# Substitutions in a minibinder against uridylate kinase

Target, uridylate kinase from Agaricomycetes: MGLIEKAKDALHLNKDKKTGDEPLSPTVTPTPAFDSNKVMVIYVLGGPGAGKGTQCARMVEDFGFAHLSAGDLLREEQNREGSTYGALISEHIRNGTIVPMEVTVKLLENAMRSQLEQPHPSAAWENGHGRFLVDGFPRKMNQAIKFDETVVMSSFVLFFDTTEEVMLKRLLERGKTSGREDDNEESIKKRFRTFVETSMPVVDKYRAEGKVIVIDSTRPVEVVHADVRKVLIEEFAKRGLPEK

Starting binder, 75 residues: MSEKERFLRFLRRFLENNKKRKRSSKSKRGFLSDDEREVLLQFKSIVEDMEDPEKVNEYIKFIYDFIYDIQLDNQ

Predicted structure:
Amino acid sequence: MGLIEKAKDALHLNKDKKTGDEPLSPTVTPTPAFDSNKVMVIYVLGGPGAGKGTQCARMVEDFGFAHLSAGDLLREEQNREGSTYGALISEHIRNGTIVPMEVTVKLLENAMRSQLEQPHPSAAWENGHGRFLVDGFPRKMNQAIKFDETVVMSSFVLFFDTTEEVMLKRLLERGKTSGREDDNEESIKKRFRTFVETSMPVVDKYRAEGKVIVIDSTRPVEVVHADVRKVLIEEFAKRGLPEK
Amino acid sequence: MSEKERFLRFLRRFLENNKKRKRSSKSKRGFLSDDEREVLLQFKSIVEDMEDPEKVNEYIKFIYDFIYDIQLDNQ
Repeated sequence: MGLIEKAKDALHLNKDKKTGDEPLSPTVTPTPAFDSNKVMVIYVLGGPGAGKGTQCARMVEDFGFAHLSAGDLLREEQNREGSTYGALISEHIRNGTIVPMEVTVKLLENAMRSQLEQPHPSAAWENGHGRFLVDGFPRKMNQAIKFDETVVMSSFVLFFDTTEEVMLKRLLERGKTSGREDDNEESIKKRFRTFVETSMPVVDKYRAEGKVIVIDSTRPVEVVHADVRKVLIEEFAKRGLPEK
Repeated sequence: MSEKERFLRFLRRFLENNKKRKRSSKSKRGFLSDDEREVLLQFKSIVEDMEDPEKVNEYIKFIYDFIYDIQLDNQ
């Protein structure tokens, strides 16, 4: 049995071996892997060009978060020698098919476990406590539900909001090498609008629960950083958590 | 083979395989929109013209981020 098949077996994704006519029993949700009273997760959401990465790096420095990027985890696992999940990811990416979300959720859980098992100098990590920025995930409600039920209930969403115009400017600046920016502009605008449409049901669901904090990311990096600091200091105080 | 050449080979194959995928409005199984594919073709052209290895590596990471955003949006 090859690595890809082993990965599918571990995630219960091999439907070739399941009878398709059996009714599914109501799902019994297992206890999440981590205690939400000790392990804090912030979902960091925002489209391409929103500056999430810069702000996440500053939150790590300022407050002792561990930063987990869903895209980085997939890419790193794809490149890990001997990884069964890596072989599965590589097959999907190479063939232009979608990696199952169960892989993404498991990679997040494994990365969190690894961080909780490492020594940390911060008071935020004492006695089984930990704090995480989960960047670029969830993008859809099924992902959010799977993570909240099987890994840990998220604490809140930090949404880095921007405008189509600002995102376009930032993406075109990153792509600038020739006189071809105007040929690509309408495609980039459509990509931004598609991203907003895909992510908004997730944001709206958590907003209805009072779990969304919006950061205006159209402003300079230092202004955005100051607002992020203010929001997080207030949230830690509400929760009785150390700043760092 | 340089990291740039390795990446461009990967990206070319990725785009070819997505071009050949059957698309269905009812299936969210792993295919690029025409606009997304066009954007990636422009990114490919930009990388092909880049000479600074540090900028190339940074831009390659940006393109992977874009690809994985599409993956995550479609899971």

The site combines a largely nonpolar patch (target L74, I93, I98 and V99) with charged surroundings (target D72, R75, R139, K190 and R191). The binder meets it mainly through helix 3 and its tail, with further contacts from helices 1 and 2.

All structures and binding effects here are calculated, with no experiment behind them. Each candidate is built on the baseline, the best design up to that point, and compared with it.

## 1. V39→T + Y68→I

With V39→T + Y68→I, the binder is predicted to grip the target better. In helix 2, T39 touches target S187 as valine does. In helix 3, I68 keeps the tyrosine's contacts with target G71 and L74 but gives up R75, I93 and a hydrogen bond to Q78, which binder Y64 now supplies. A compact hydrophobe may fit better, though neither substitution is tested alone. Both carry forward.

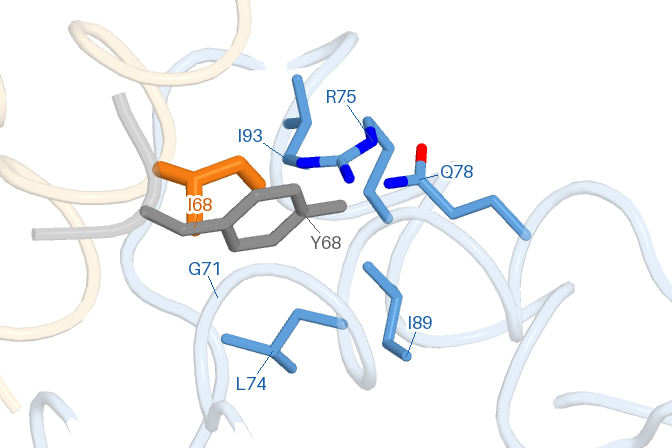
Y68→I beside target G71, L74, R75, Q78 and I93, with the old side chain gray, the new one orange and target residues blue. Throughout, dashed lines are the polar contacts of just the one model drawn; a bond that most other predictions lack is treated as absent in the text.

## 2. F31→I + D35→E

The F31→I + D35→E form is expected to perform on a par with the baseline. Loop residue I31 keeps the phenylalanine's contacts with target G96 and I98 and adds T97. In helix 2, E35 still touches target K190 but loses the salt bridge. The changes may be minor or may cancel, and neither is kept.

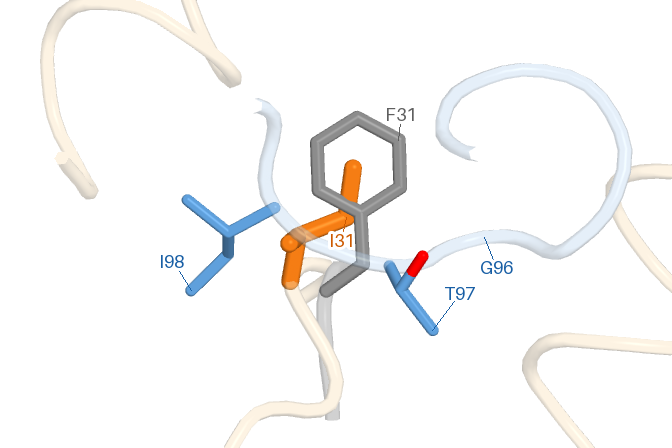
F31→I beside target G96, T97 and I98.

## 3. I68→N

If the binder acquires I68→N, the modelled complex is far less stable. Asparagine keeps target G71 but loses L74. Binder L72 also leaves target L74, and binder D65 loses its salt bridge to target R75. A polar amide probably cannot sustain this nonpolar cluster, so I68 stays.

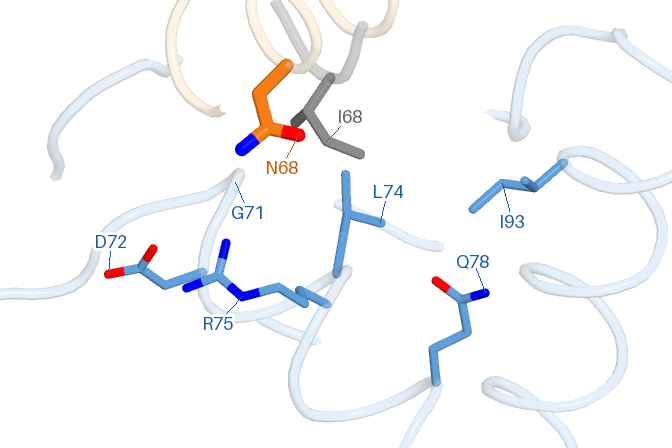
I68→N among target G71, D72, L74, R75, Q78 and I93.

## 4. D35→S + N74→D

Relative to the baseline, D35→S + N74→D greatly weakens the predicted association. The candidate cannot be placed reliably, so its contacts are unknown. Serine removes the charge that pairs with target K190, while aspartate puts a charge where binder N74 rests against nonpolar target I98. Candidate 2 tolerates losing that salt bridge, which casts tentative suspicion on N74→D. The baseline stands.

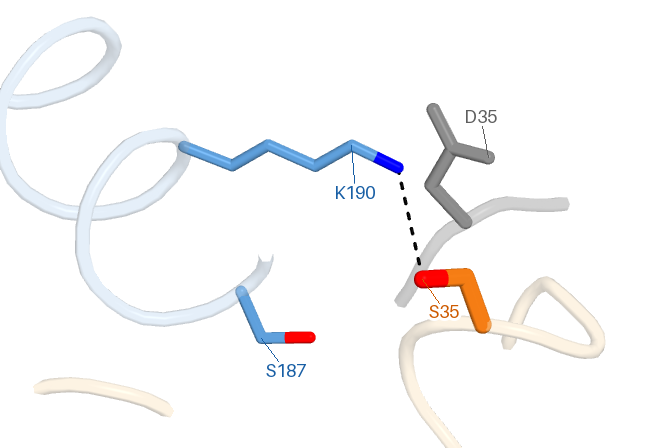
D35→S near target S187 and K190.

## 5. L72→Y + N74→W

For the L72→Y + N74→W variant, computed binding is weaker than the baseline's. The binder shifts on the target. Y72 trades the leucine's contacts with target A70 and L74 for I98 and K140, while W74 meets target G96 instead of I98. Binder I68 loses target G71 and L74. The rings may be too bulky for helix 3 to stay seated, and both are dropped.

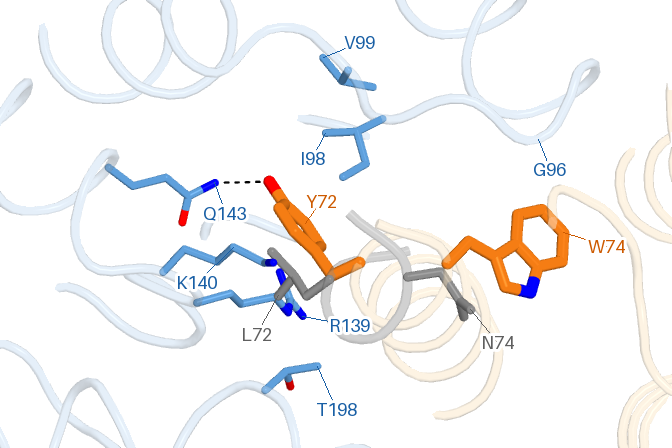
L72→Y + N74→W near target G96, I98, R139, K140 and Q143, with the old binder superposed on the new pose.

## 6. I46→V + D69→E

With I46→V + D69→E, the predicted grip is about the same. In helix 2, the smaller V46 leaves target R180 and only grazes D183. In helix 3, E69 preserves the aspartate's salt bridges to target R139 and R191, suggesting that either acid can serve there. The baseline is unchanged.

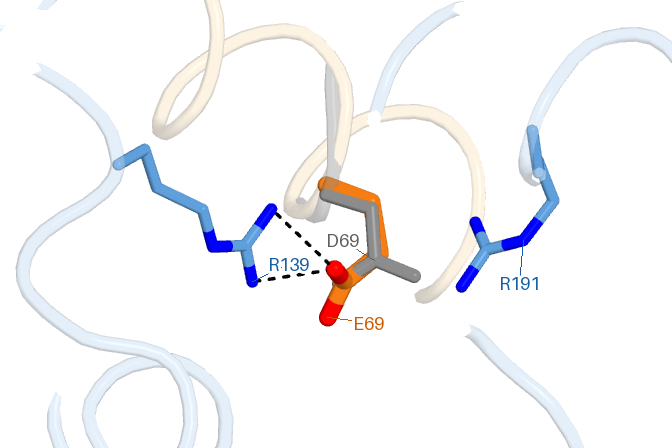
D69→E beside target R139 and R191.

## 7. D35→I

The D35→I form is predicted to outperform the baseline. Isoleucine gives up the salt bridge to target K190 but stays against that residue. It may suit the lysine's hydrocarbon stem or favor helix 2 more than aspartate does, though the contacts alone do not explain the gain. I35 carries forward.

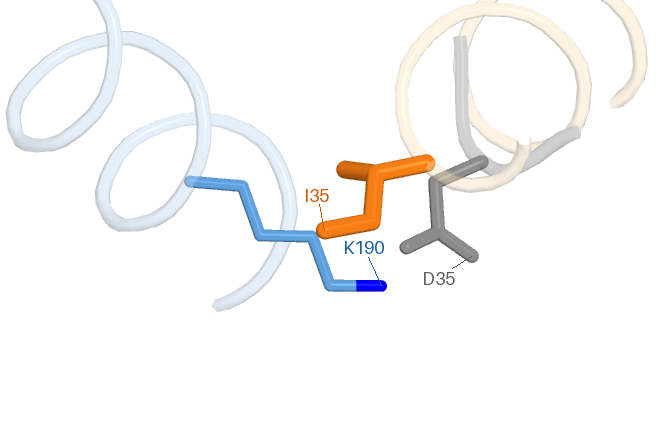
D35→I beside target K190.

## 8. Q71→F + L72→E

If the binder takes on Q71→F + L72→E, the complex is expected to be much less stable, and no dependable binding geometry emerges. In the baseline, Q71 hydrogen-bonds to the backbone of target T97 and V99, which a phenyl ring cannot do. L72 lies against target A70 and L74, a poor setting for a carboxylate. Either change could be responsible, and neither is kept.

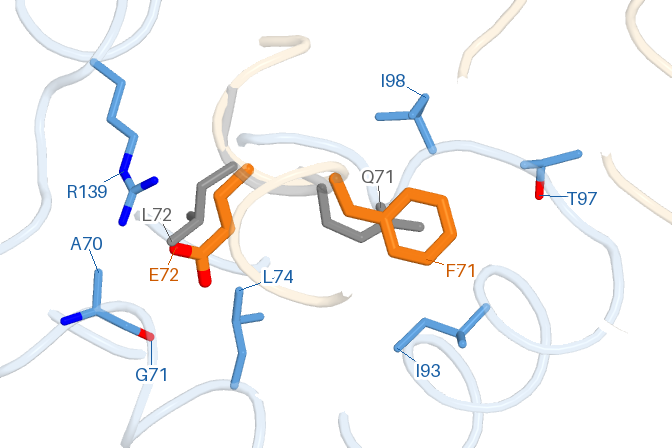
Q71→F + L72→E, overlaid on the earlier design's pose, near target A70, L74, I93, T97 and I98.

## 9. D69→Q

Compared with the baseline, D69→Q weakens the modelled association. Glutamine hydrogen-bonds to target R139 but loses the salt bridges to R139 and R191. Since the similarly sized glutamate is tolerated in candidate 6, the missing negative charge is the likely cause. D69 stays.

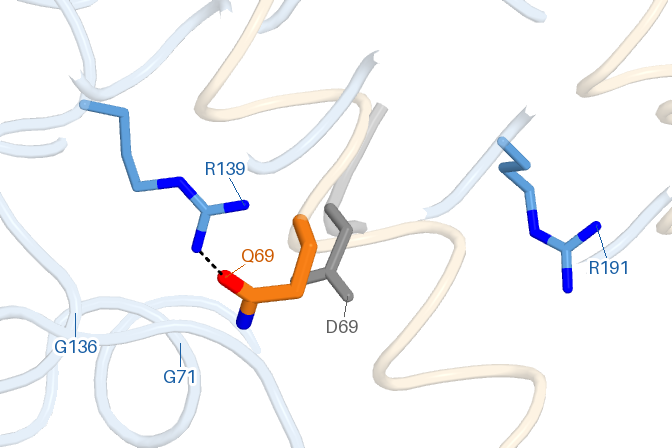
D69→Q near target G71, G136, R139 and R191.

## 10. F10→W + K28→R + F43→R

For the F10→W + K28→R + F43→R variant, predicted binding is stronger than the baseline's. In helix 1, W10 keeps the contact with target I93, while loop residue R28 merely brushes target G96. In helix 2, F43 has no lasting partner, whereas R43 forms salt bridges with target D182 and D183. That charge pairing is a plausible source of the gain but is not isolated. All three carry forward.

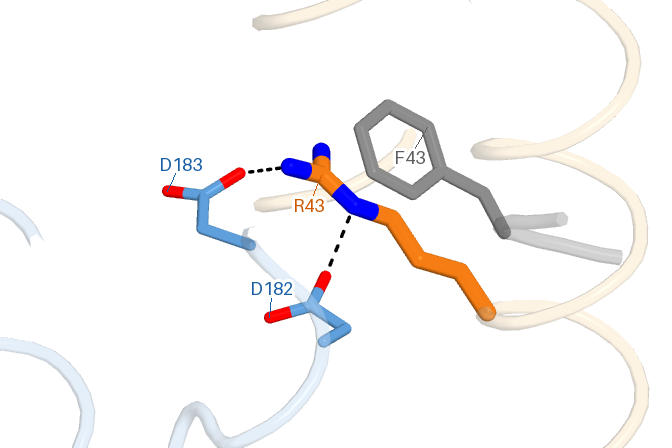
F43→R beside target D182 and D183.

## 11. Q75→S

With Q75→S, the binder is expected to grip the target less well. The terminal glutamine hydrogen-bonds to target T104, Q143 and the V99 backbone. Serine keeps the Q143 bond and a contact with M101, but loses T104, V99 and I98. It is probably too short to span these partners, so Q75 stays.

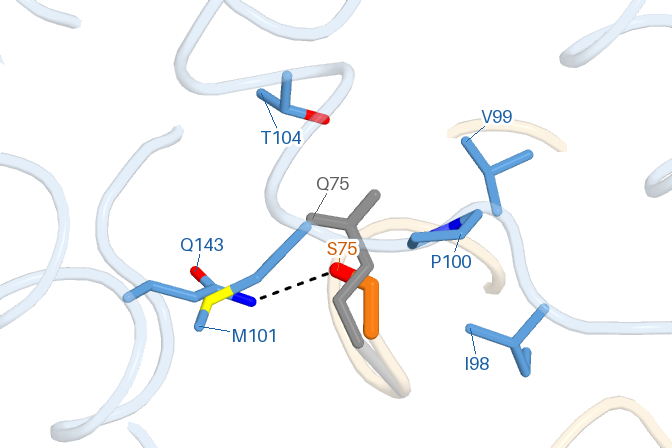
Q75→S among target I98, V99, M101, T104 and Q143.

## 12. I67→D + D73→E

The I67→D + D73→E form performs far worse than the baseline in the calculations, with no trustworthy placement on the target. Aspartate introduces charge where I67 lightly meets nonpolar target I93. Glutamate lengthens a side chain that already pairs with target R139 and touches T194. Either could unsettle helix 3, and both are dropped.

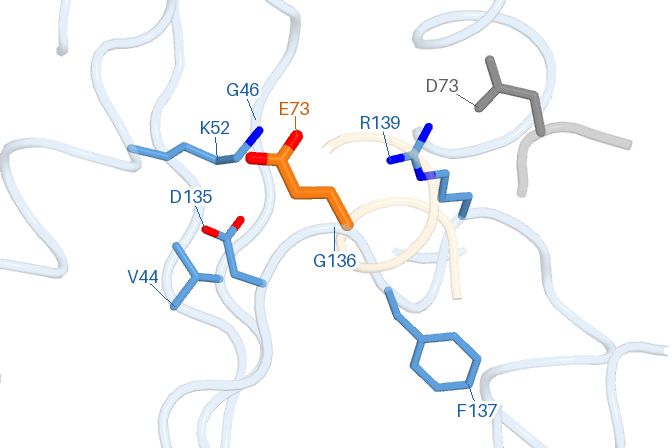
D73→E, overlaid on the earlier design's pose, near target K52, D135, G136, F137 and R139.

## 13. F14→A + K61→I + D73→N

If the binder acquires F14→A + K61→I + D73→N, the predicted complex is more stable. A14 keeps target I93 and adds R94, while nearby binder W10 gains R94 and hydrogen bonding to S90, perhaps because helix 1 can settle closer. I61 replaces a positive charge near target R75 with a nonpolar contact. N73 exchanges the salt bridge to target R139 for a hydrogen bond.

Binder R43 loses its bridge to target D183, and binder Y64 its bond to target Q78. The three substitutions carry forward with their shares of the gain unresolved.

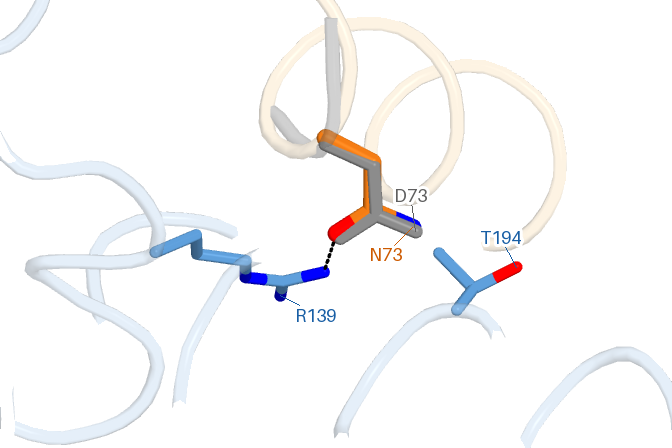
D73→N beside target R139 and T194.

## 14. R13→W + D65→T + Q71→I

Relative to the baseline, R13→W + D65→T + Q71→I sharply weakens the computed association and leaves the binder's position uncertain. Tryptophan adds bulk beside target R94, threonine cannot keep the salt bridge to target R75, and isoleucine cannot hydrogen-bond to the backbone of target T97 and V99. Candidate 8 also fares badly without Q71, which implicates it without isolating it. The baseline stands.

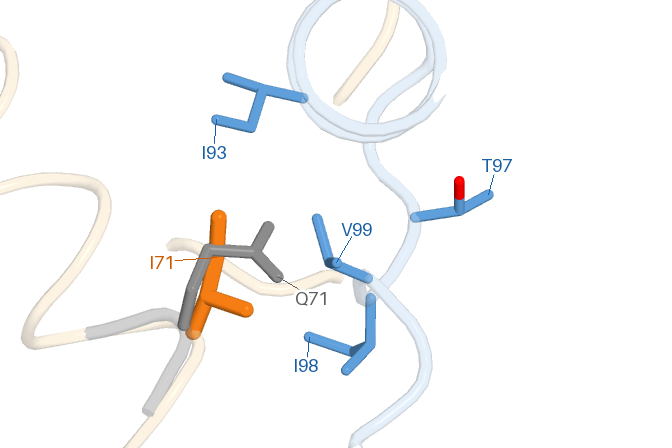
Q71→I, overlaid on the earlier design's pose, near target I93, T97, I98 and V99.

## 15. E58→V

For the E58→V variant, predicted binding is far weaker than the baseline's, and no reliable arrangement is found. E58 only skims target R180, so the contacts do not account for an effect this large. Lost electrostatic attraction or a less stable helix 3 are possibilities. E58 stays.

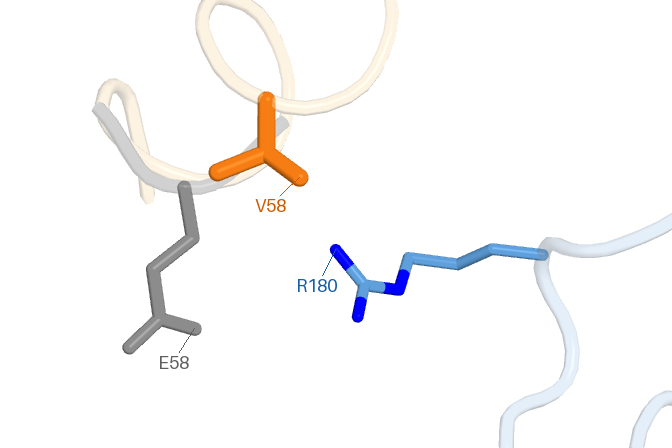
E58→V, overlaid on the earlier design's pose, near target R180.

## 16. Y64→Q

With Y64→Q, the modelled grip improves. Glutamine keeps the contact with target R75 and the hydrogen bond to N79, while shedding the ring's packing against Q78 and N79. A flexible amide may suit this polar edge better, though no new contact explains the gain. Q64 carries forward.

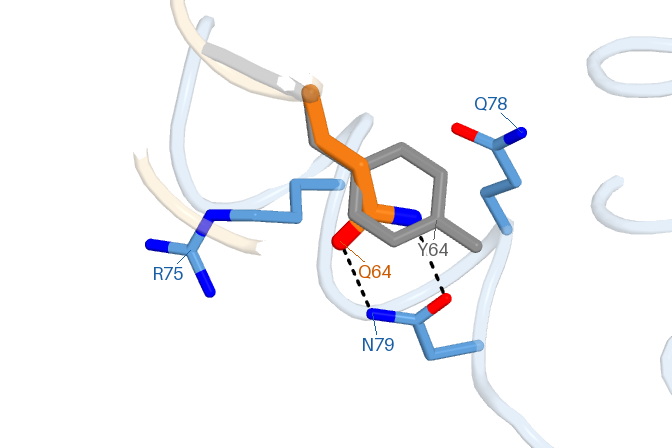
Y64→Q beside target R75, Q78 and N79.

## 17. R13→D + S27→G + G30→L

The R13→D + S27→G + G30→L form is predicted to match the baseline. D13 adds a salt bridge to target R94, and G27 grazes target H92 and T97. L30 keeps the backbone hydrogen bond to target G96 and reaches I98, but binder F31 loses target I93, G96 and I98. The loop appears to trade one set of contacts for another, and the baseline stands.

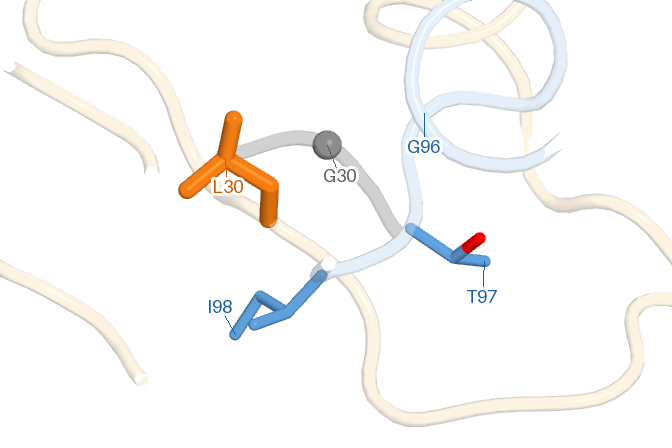
G30→L beside target G96, T97 and I98.

## The resulting design

Candidate 16 is the best overall, with a confidently modelled interface and far better predicted binding than the start. It carries F10→W + F14→A + K28→R + D35→I + V39→T + F43→R + K61→I + Y64→Q + Y68→I + D73→N.

Final binder: MSEKERFLRWLRRALENNKKRKRSSKSRRGFLSDIERETLLQRKSIVEDMEDPEKVNEYIIFIQDFIIDIQLNNQ

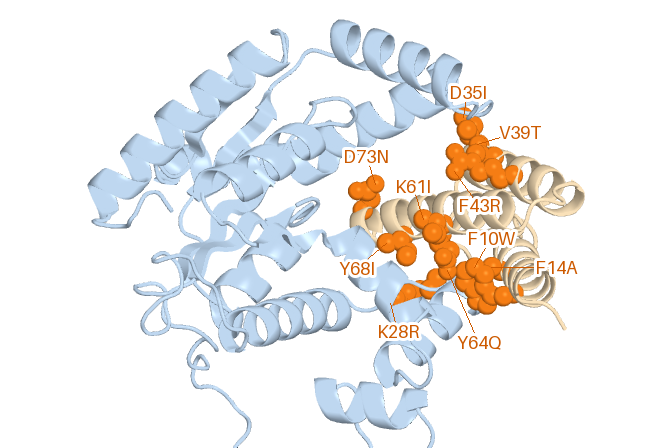
The final complex, with the target pale blue, the binder pale orange and side chains that differ from the start as orange spheres.

## What the predictions favor at this site

Helix 3 and its tail carry the interface. The predictions favor aliphatic side chains at binder 68 and 72 against target L74, and an acid at 69 facing target R139. Binder Q75 supplies a long amide that reaches target V99, T104 and Q143. Q71 bonds to the target's T97 and V99 backbone and appears worth keeping, although it is never changed alone.

Around this core, single substitutions favor isoleucine at binder 35, glutamine at 64 and keeping glutamate at 58. Grouped substitutions give less certain support to binder W10 and A14 against target I93 and R94, R43 opposite target D182, and I61 beside target R75.

The predictions argue against a polar residue at binder 68, a neutral one at 69 and a short one at 75. More tentatively, they disfavor acids at 67, 72 or 74, which face nonpolar target residues, and bulky rings at 72 and 74 together.